The target was a DUF4237 domain-containing protein from Pseudomonadota.

Target sequence: MPVGTRLDRYGEPNGSFLAPKGTPYEQRALAPGAKAEKYYEYEVIKPLPAIQGKIAPAFGEPGGGIQILPNMQDRVNVEWLLKNGYIREVR

Starting minibinder sequence: QTLFSQGYAFVKQAEEGDPEKDYKRLKKALKKNVSSLEEAKQLLLMFDAGEYEYAPSMKDKKKRKQFIKAAKKLMKLMKKLIKKFENQ

Predicted structure:
């Protein structure tokens, strides 16, 4: 993910999965109740190694959006990315 | 469908699917088709992150246990493949 890329997430920063900013909600195929979670937008500020994949249908939603997972040596979460200067929160 | 798409589908659809049957199908595909160190490392991260993110929200406790077990077995398989590729 190049510097300046905008990403977002429904949910607290204790998870790992992100999407391109503005991915339509139905394309995220999130579990019931996820829409009530707080929405966060981030900007990439240091080149972020990442794995991208197409989101499969789930929970009655079509999917089809892009799911983004940080590709570090070990599992990291959004909080770790913030603390280590890979992303910043956009308000 | 790529191995990555199949891995994402496994973790994403766990609550709606049958984790034991999905595991058996995916295990066969991974043993046959994982062909590089990088691919194995990326799949390891996916199963680890997917289990961590999705298992806590699963309401069916039996299915949740089956999913966690399946994800850990897939991670173990990827770790075995990583060692194999690193020793080449």
């Amino acid at each position: 993910m190049p510097v300046g890329t905008r990403l977002d997430r429904y949910g607290e920063p204790n998870g790992s999965f992100l999407a391109p900013k503005g991915t339509p909600y139905e394309q995220r195929a999130l579990a019931p109740g996820a829409k009530a979670e707080k929405y966060y937008e981030y900007e990439v500020i240091k080149p972020l190694p990442a794995i991208q994949g197409k989101i499969a249908p789930a929970f009655g939603e079509p999917g089809g959006g892009i799911q983004i997972l940080p590709n570090m040596q070990d599992r990291v979460n959004v909080e770790w990315l913030l603390k280590n200067g890979y992303i910043r929160e956009v308000r | 469908q790529t191995l990555f798409s199949q891995g994402y589908a496994f973790v994403k659809q766990a609550e709606e699917g049958d984790p034991e049957k999905d595991y058996k199908r995916l295990k066969k595909a991974l043993k046959k088709n994982v062909s590089s160190l990088e691919e194995a490392k990326q799949l390891l991260l996916m199963f680890d992150a997917g289990e961590y993110e999705y298992a806590p929200s699963m309401k069916d406790k039996k299915k949740r246990k089956q999913f966690i077990k399946a994800a850990k077995k897939l991670m173990k398989l990827m770790k075995k493949l990583i060692k194999k590729f690193e020793n080449q």

All structures and binding outcomes described here were predicted by computation, not measured in experiments.

The first step changed binder glutamine 42 to arginine and leucine 45 to lysine, both in helix 3. Gln42 had rested on target Ile51, and Leu45 on target Asn71 and Asp74. Relative to the starting baseline, the variant was predicted to be a far poorer binder. It could not be placed reliably on the target, perhaps because the added positive charges suited this patch badly.

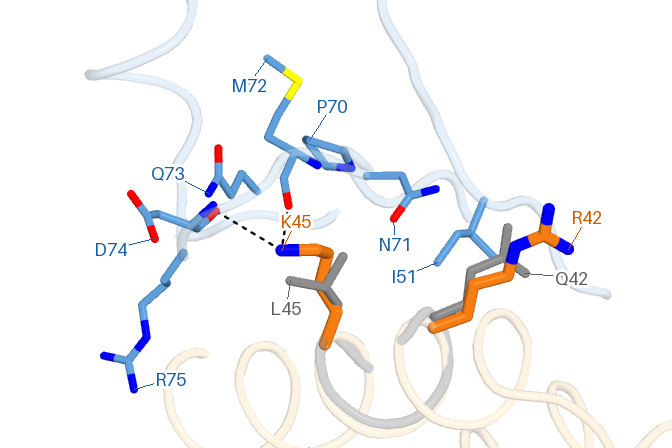
Glutamine 42 to arginine and leucine 45 to lysine, with old side chains gray, new ones orange, and target residues including Ile51, Asn71 and Asp74 blue. Throughout, dashed lines are the polar contacts of just the one model drawn; the description keeps to bonds found in a majority of the models.

The second step changed tyrosine 8 to phenylalanine in helix 1. The tyrosine had touched target Phe17, Gly53 and Gln67 and hydrogen-bonded to the Ile51 backbone. Predicted binding improved, and this became the baseline. Phe8 gave up the bond but extended its packing to target Ile51, Gln52 and Leu69, suggesting that this largely nonpolar site preferred a ring without a hydroxyl.

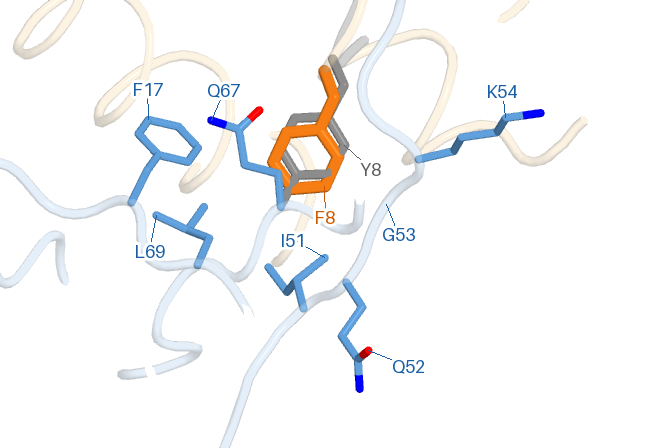
Tyrosine 8 to phenylalanine, with target Phe17, Ile51, Gln67 and Leu69.

Next came aspartate 48 to glutamine and tyrosine 52 to threonine in helix 3. Both original residues had lain against target Arg75, the aspartate forming a salt bridge. The computed consequence was a large loss of binding. No dependable bound arrangement emerged. Removing the charge pair was a plausible cause, although the changes were not tested separately.

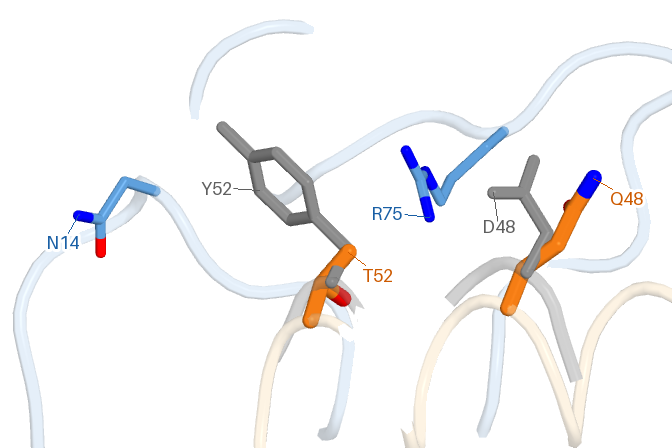
Aspartate 48 to glutamine and tyrosine 52 to threonine, with target Asn14 and Arg75.

Step four changed serine 5 to glutamate in helix 1, where the serine had only grazed target Gly53 and Lys54. The binder was predicted to grip better, and the change was kept. Glu5 reached Gly53 and hydrogen-bonded to the Lys54 backbone, apparently outweighing the loss of binder Phe8's contacts with target Ile51, Gln52 and Leu69.

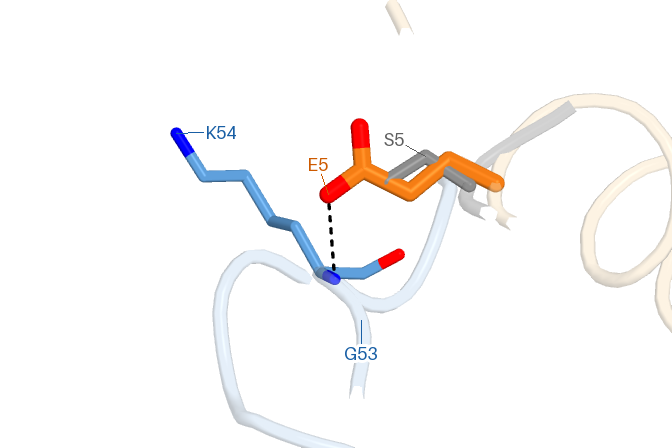
Serine 5 to glutamate, with target Gly53 and Lys54.

Step five changed methionine 46 to leucine and aspartate 48 to tryptophan, at helix 3 positions touching target Leu69 and Arg75, respectively. The modeled complex was destabilized. Leu46 scarcely reached Leu69, while Trp48 met Arg75 without a salt bridge, and binder Ala49 and Tyr52 lost contact with that arginine. Disruption around Arg75 seemed the likely cause.

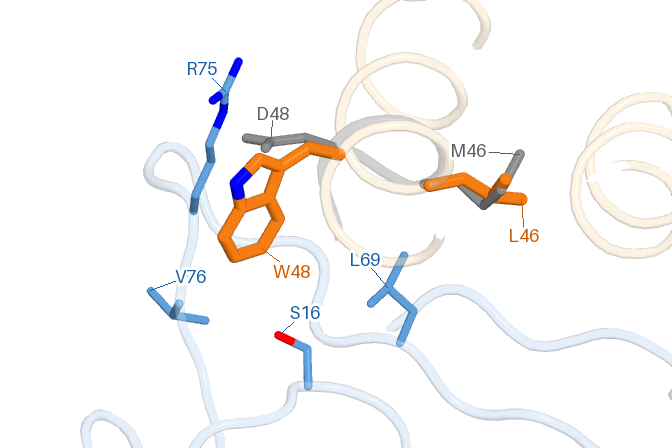
Methionine 46 to leucine and aspartate 48 to tryptophan, with target Leu69 and Arg75.

Step six changed tyrosine 52 to alanine and serine 57 to lysine in helix 3. Tyr52 had leaned on target Arg75, whereas Ser57 had no lasting partner. The pair made a better predicted binder and joined the baseline. Ala52 still touched Arg75, so the ring appeared dispensable. However, Lys57 sat near the like charge of target Arg9, and contacts with target Ala29 and Leu69 weakened, leaving the gain unexplained.

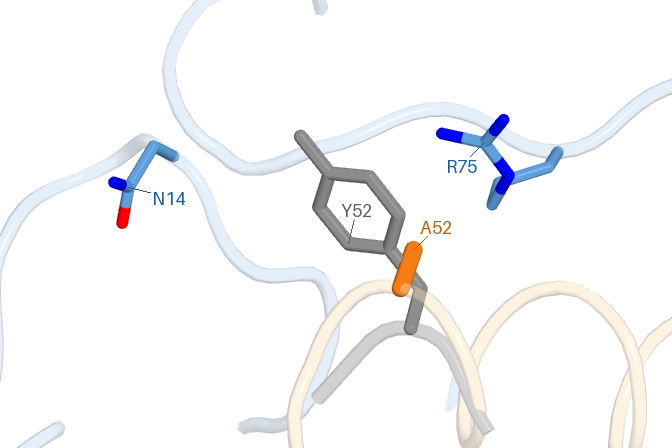
Tyrosine 52 to alanine, with target Asn14 and Arg75.

Step seven changed aspartate 60 to serine, at a loop position with no persistent target contact. Predicted binding was essentially unchanged, and the baseline stood. Despite some added contacts from helix 1, the serine itself also stayed clear of the target, which probably explained the indifference.

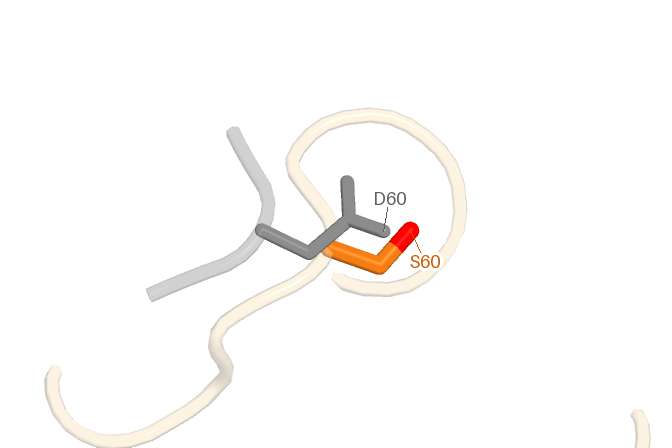
Aspartate 60 to serine, with no target residue near enough to show.

Step eight changed glutamate 16 to phenylalanine and leucine 45 to phenylalanine. Glu16, in helix 1, had touched target Ala58 and Phe59 and hydrogen-bonded to the latter's backbone; Leu45 had met target Asn71, Asp74 and Arg75. The result was a large loss in predicted affinity. Phe16 lay against target Ala31 and Phe59 without the bond, and Phe45 against target Ile51 and Asn71. Either the missing bond or the altered packing could have been responsible.

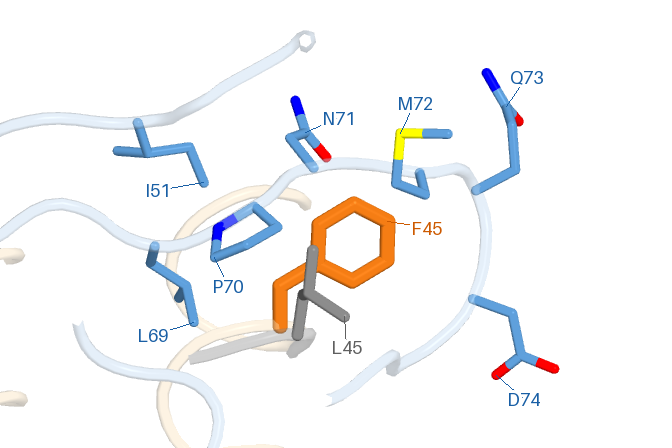
Leucine 45 to phenylalanine, with target Ile51, Asn71 and Asp74.

Step nine changed glutamate 16 to proline, again replacing the partner of target Ala58 and Phe59. The binder was predicted to grip worse. Pro16 made no sustained target contact. Proline cannot reproduce glutamate's reach or hydrogen bonding and can distort a helix, any of which may have contributed.

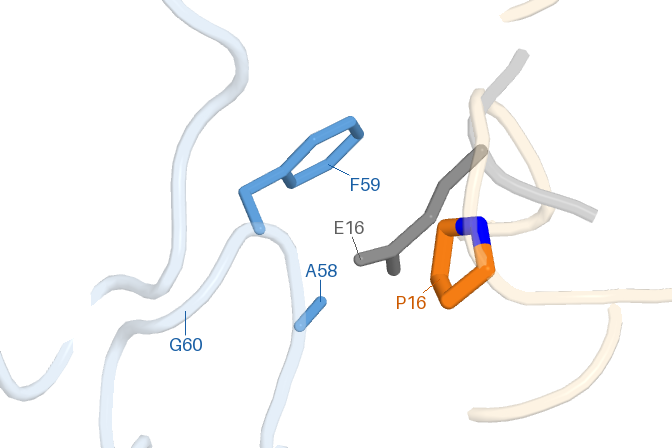
Glutamate 16 to proline, with target Ala58, Phe59 and Gly60.

Step ten changed methionine 46 to leucine alone. By now the methionine only brushed target Phe17 and Leu69. The modeled complex was about as stable as before, and the change was not kept. Leu46 settled against Leu69. Its neutrality pointed to Trp48 as the liability in step five, although the baseline had since shifted.

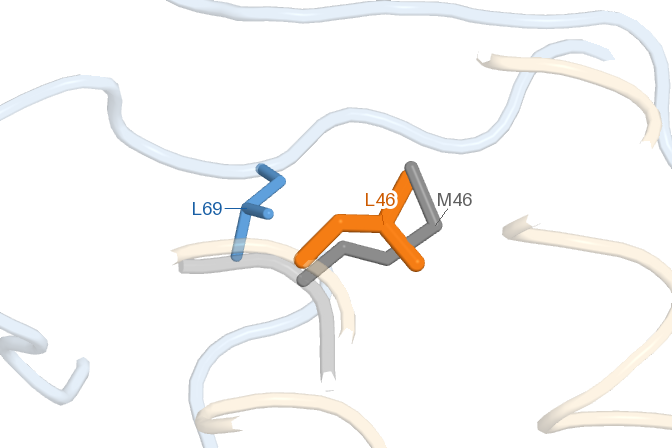
Methionine 46 to leucine, with target Leu69.

Step eleven changed glutamate 5 to aspartate and tyrosine 54 to tryptophan. Glu5 had lain along target Gly53 and Lys54; Tyr54, in helix 3, had touched target Phe17 and hydrogen-bonded to Gln67. The variant was a poorer predicted binder than the baseline. Asp5 kept the Lys54 backbone bond but lost its packing, while Trp54 kept Phe17 but lost the Gln67 bond. Each replacement seemingly did only part of the original job.

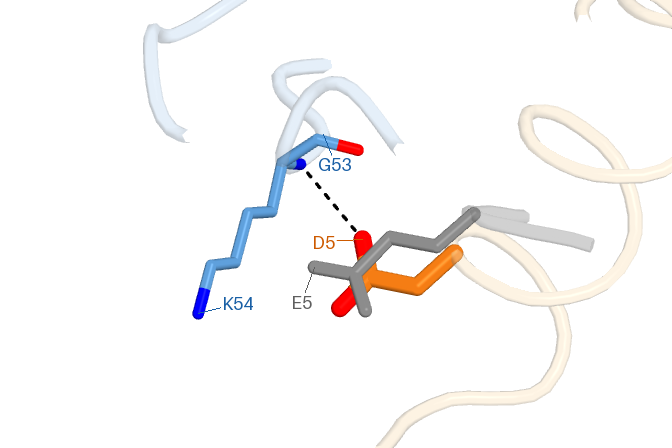
Glutamate 5 to aspartate, with target Gly53 and Lys54.

Step twelve changed phenylalanine 4 to lysine in helix 1, where the ring had rested on target Ile51. Computed binding was about the same, so the baseline remained. Lys4 hardly reached Ile51, and binder Glu5 lost its backbone bond, but binder Phe8 and Met46 gained contact with Ile51, possibly compensating.

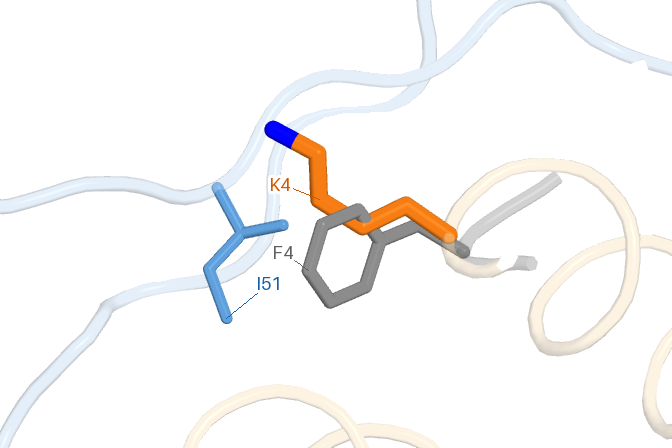
Phenylalanine 4 to lysine, with target Ile51.

Step thirteen changed phenylalanine 4 to aspartate at the same contact with target Ile51. The predicted consequence was a loss of binding. Asp4 only skimmed Ile51, and binder Glu5 lost both its bond and its packing at target Gly53 and Lys54. Since lysine had been tolerated, a negative charge beside Glu5 was a likelier cause than the missing ring.

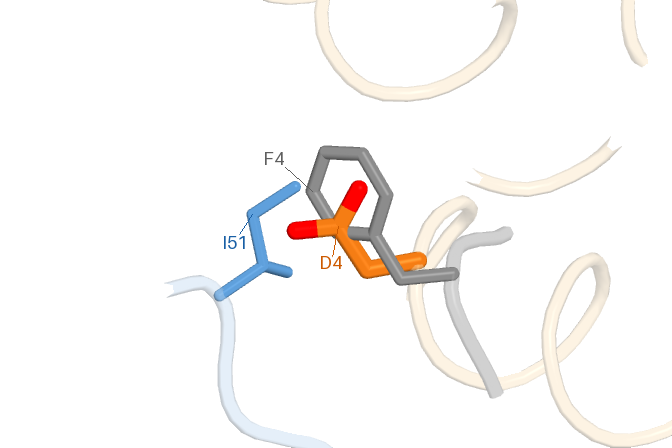
Phenylalanine 4 to aspartate, with target Ile51.

Step fourteen changed glutamine 42 to leucine and tyrosine 54 to aspartate. Gln42 had contacted target Ile51, and Tyr54 target Phe17 and Gln67. The binder was predicted to grip far worse. Leu42 preserved the Ile51 contact, whereas Asp54 held neither of the tyrosine's partners, making position 54 the stronger suspect, though an unproven one.

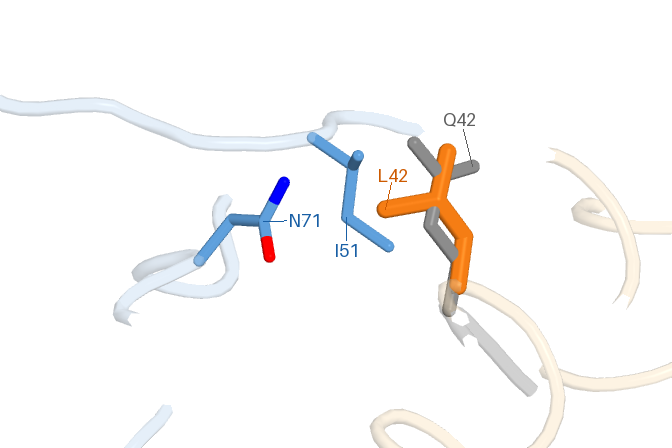
Glutamine 42 to leucine, with target Ile51 and Asn71.

Step fifteen changed glutamine 13 to alanine in helix 1 and alanine 49 to leucine in helix 3. Gln13 had touched target Ala58, and Ala49 had nestled among target Phe17, Leu69 and Arg75. The modeled complex was strongly destabilized. Ala13 merely grazed target Phe59, while Leu49 lost Phe17 and reached target Ser16 and Pro70. Crowding at position 49, lost contact at 13, or both may have been to blame.

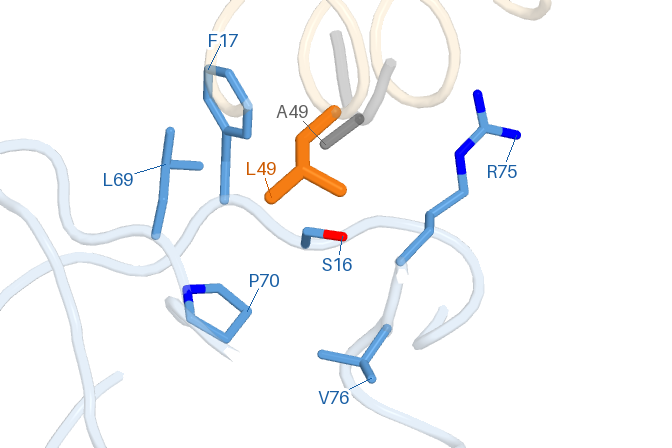
Alanine 49 to leucine, with target Ser16, Phe17, Leu69, Pro70 and Arg75.

Step sixteen changed phenylalanine 4 to isoleucine and methionine 46 to isoleucine. Phe4 had rested on target Ile51, and Met46 had lightly touched target Phe17 and Leu69. Together the changes made a better predicted binder and were kept. Ile46 pressed against Leu69, Ile4 only brushed target Ile51 and Gln52, and binder Phe8 regained Ile51. Binder Lys12 also added contact with target Ala58 and a bond to the Ala29 backbone. The pair may have seated the helices more snugly, but neither change could be credited alone.

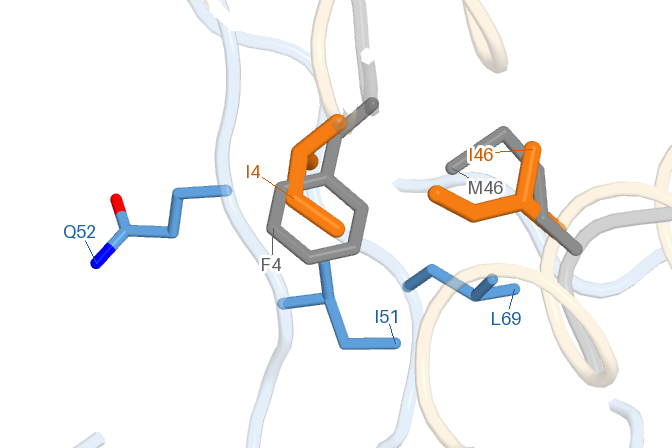
Phenylalanine 4 to isoleucine and methionine 46 to isoleucine, with target Ile51, Gln52 and Leu69.

This variant, carrying Ile4, Glu5, Phe8, Ile46, Ala52 and Lys57, was the best overall. Its interface was modeled with confidence, and it was predicted to bind far better than the start.

Final sequence: QTLIEQGFAFVKQAEEGDPEKDYKRLKKALKKNVSSLEEAKQLLLIFDAGEAEYAPKMKDKKKRKQFIKAAKKLMKLMKKLIKKFENQ

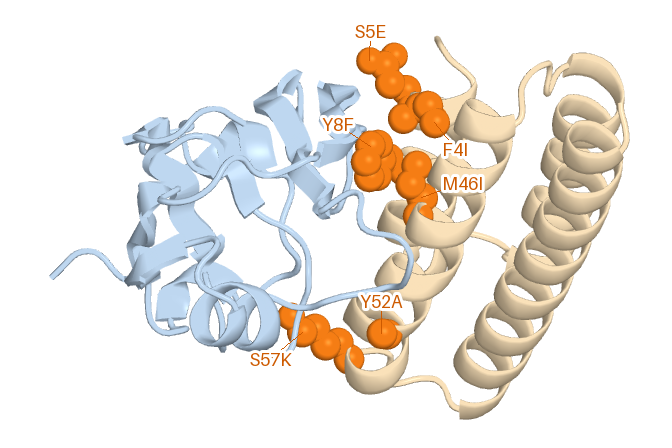
The whole final complex, with the target pale blue, the binder pale orange and side chains that differ from the start as orange spheres.

On binder helix 1, the predictions favored phenylalanine at 8 against target Phe17, Ile51 and Leu69, along with long polar side chains that reached the target backbone: Glu5, Lys12, Gln13 and Glu16. On helix 3, they favored leucine at 45, isoleucine at 46, alanines at 49 and 52, aspartate at 48 facing target Arg75, and tyrosine at 54 bridging target Phe17 and Gln67, although these preferences came from paired changes. Binder Glu53, never varied, formed a salt bridge with target Arg9.

The predictions disfavored aspartate at binder position 4 and proline at 16. With less certainty, they also argued against positive charges at 42 and 45 together, bulk at 49, and giving up either the charge at 48 or the tyrosine at 54.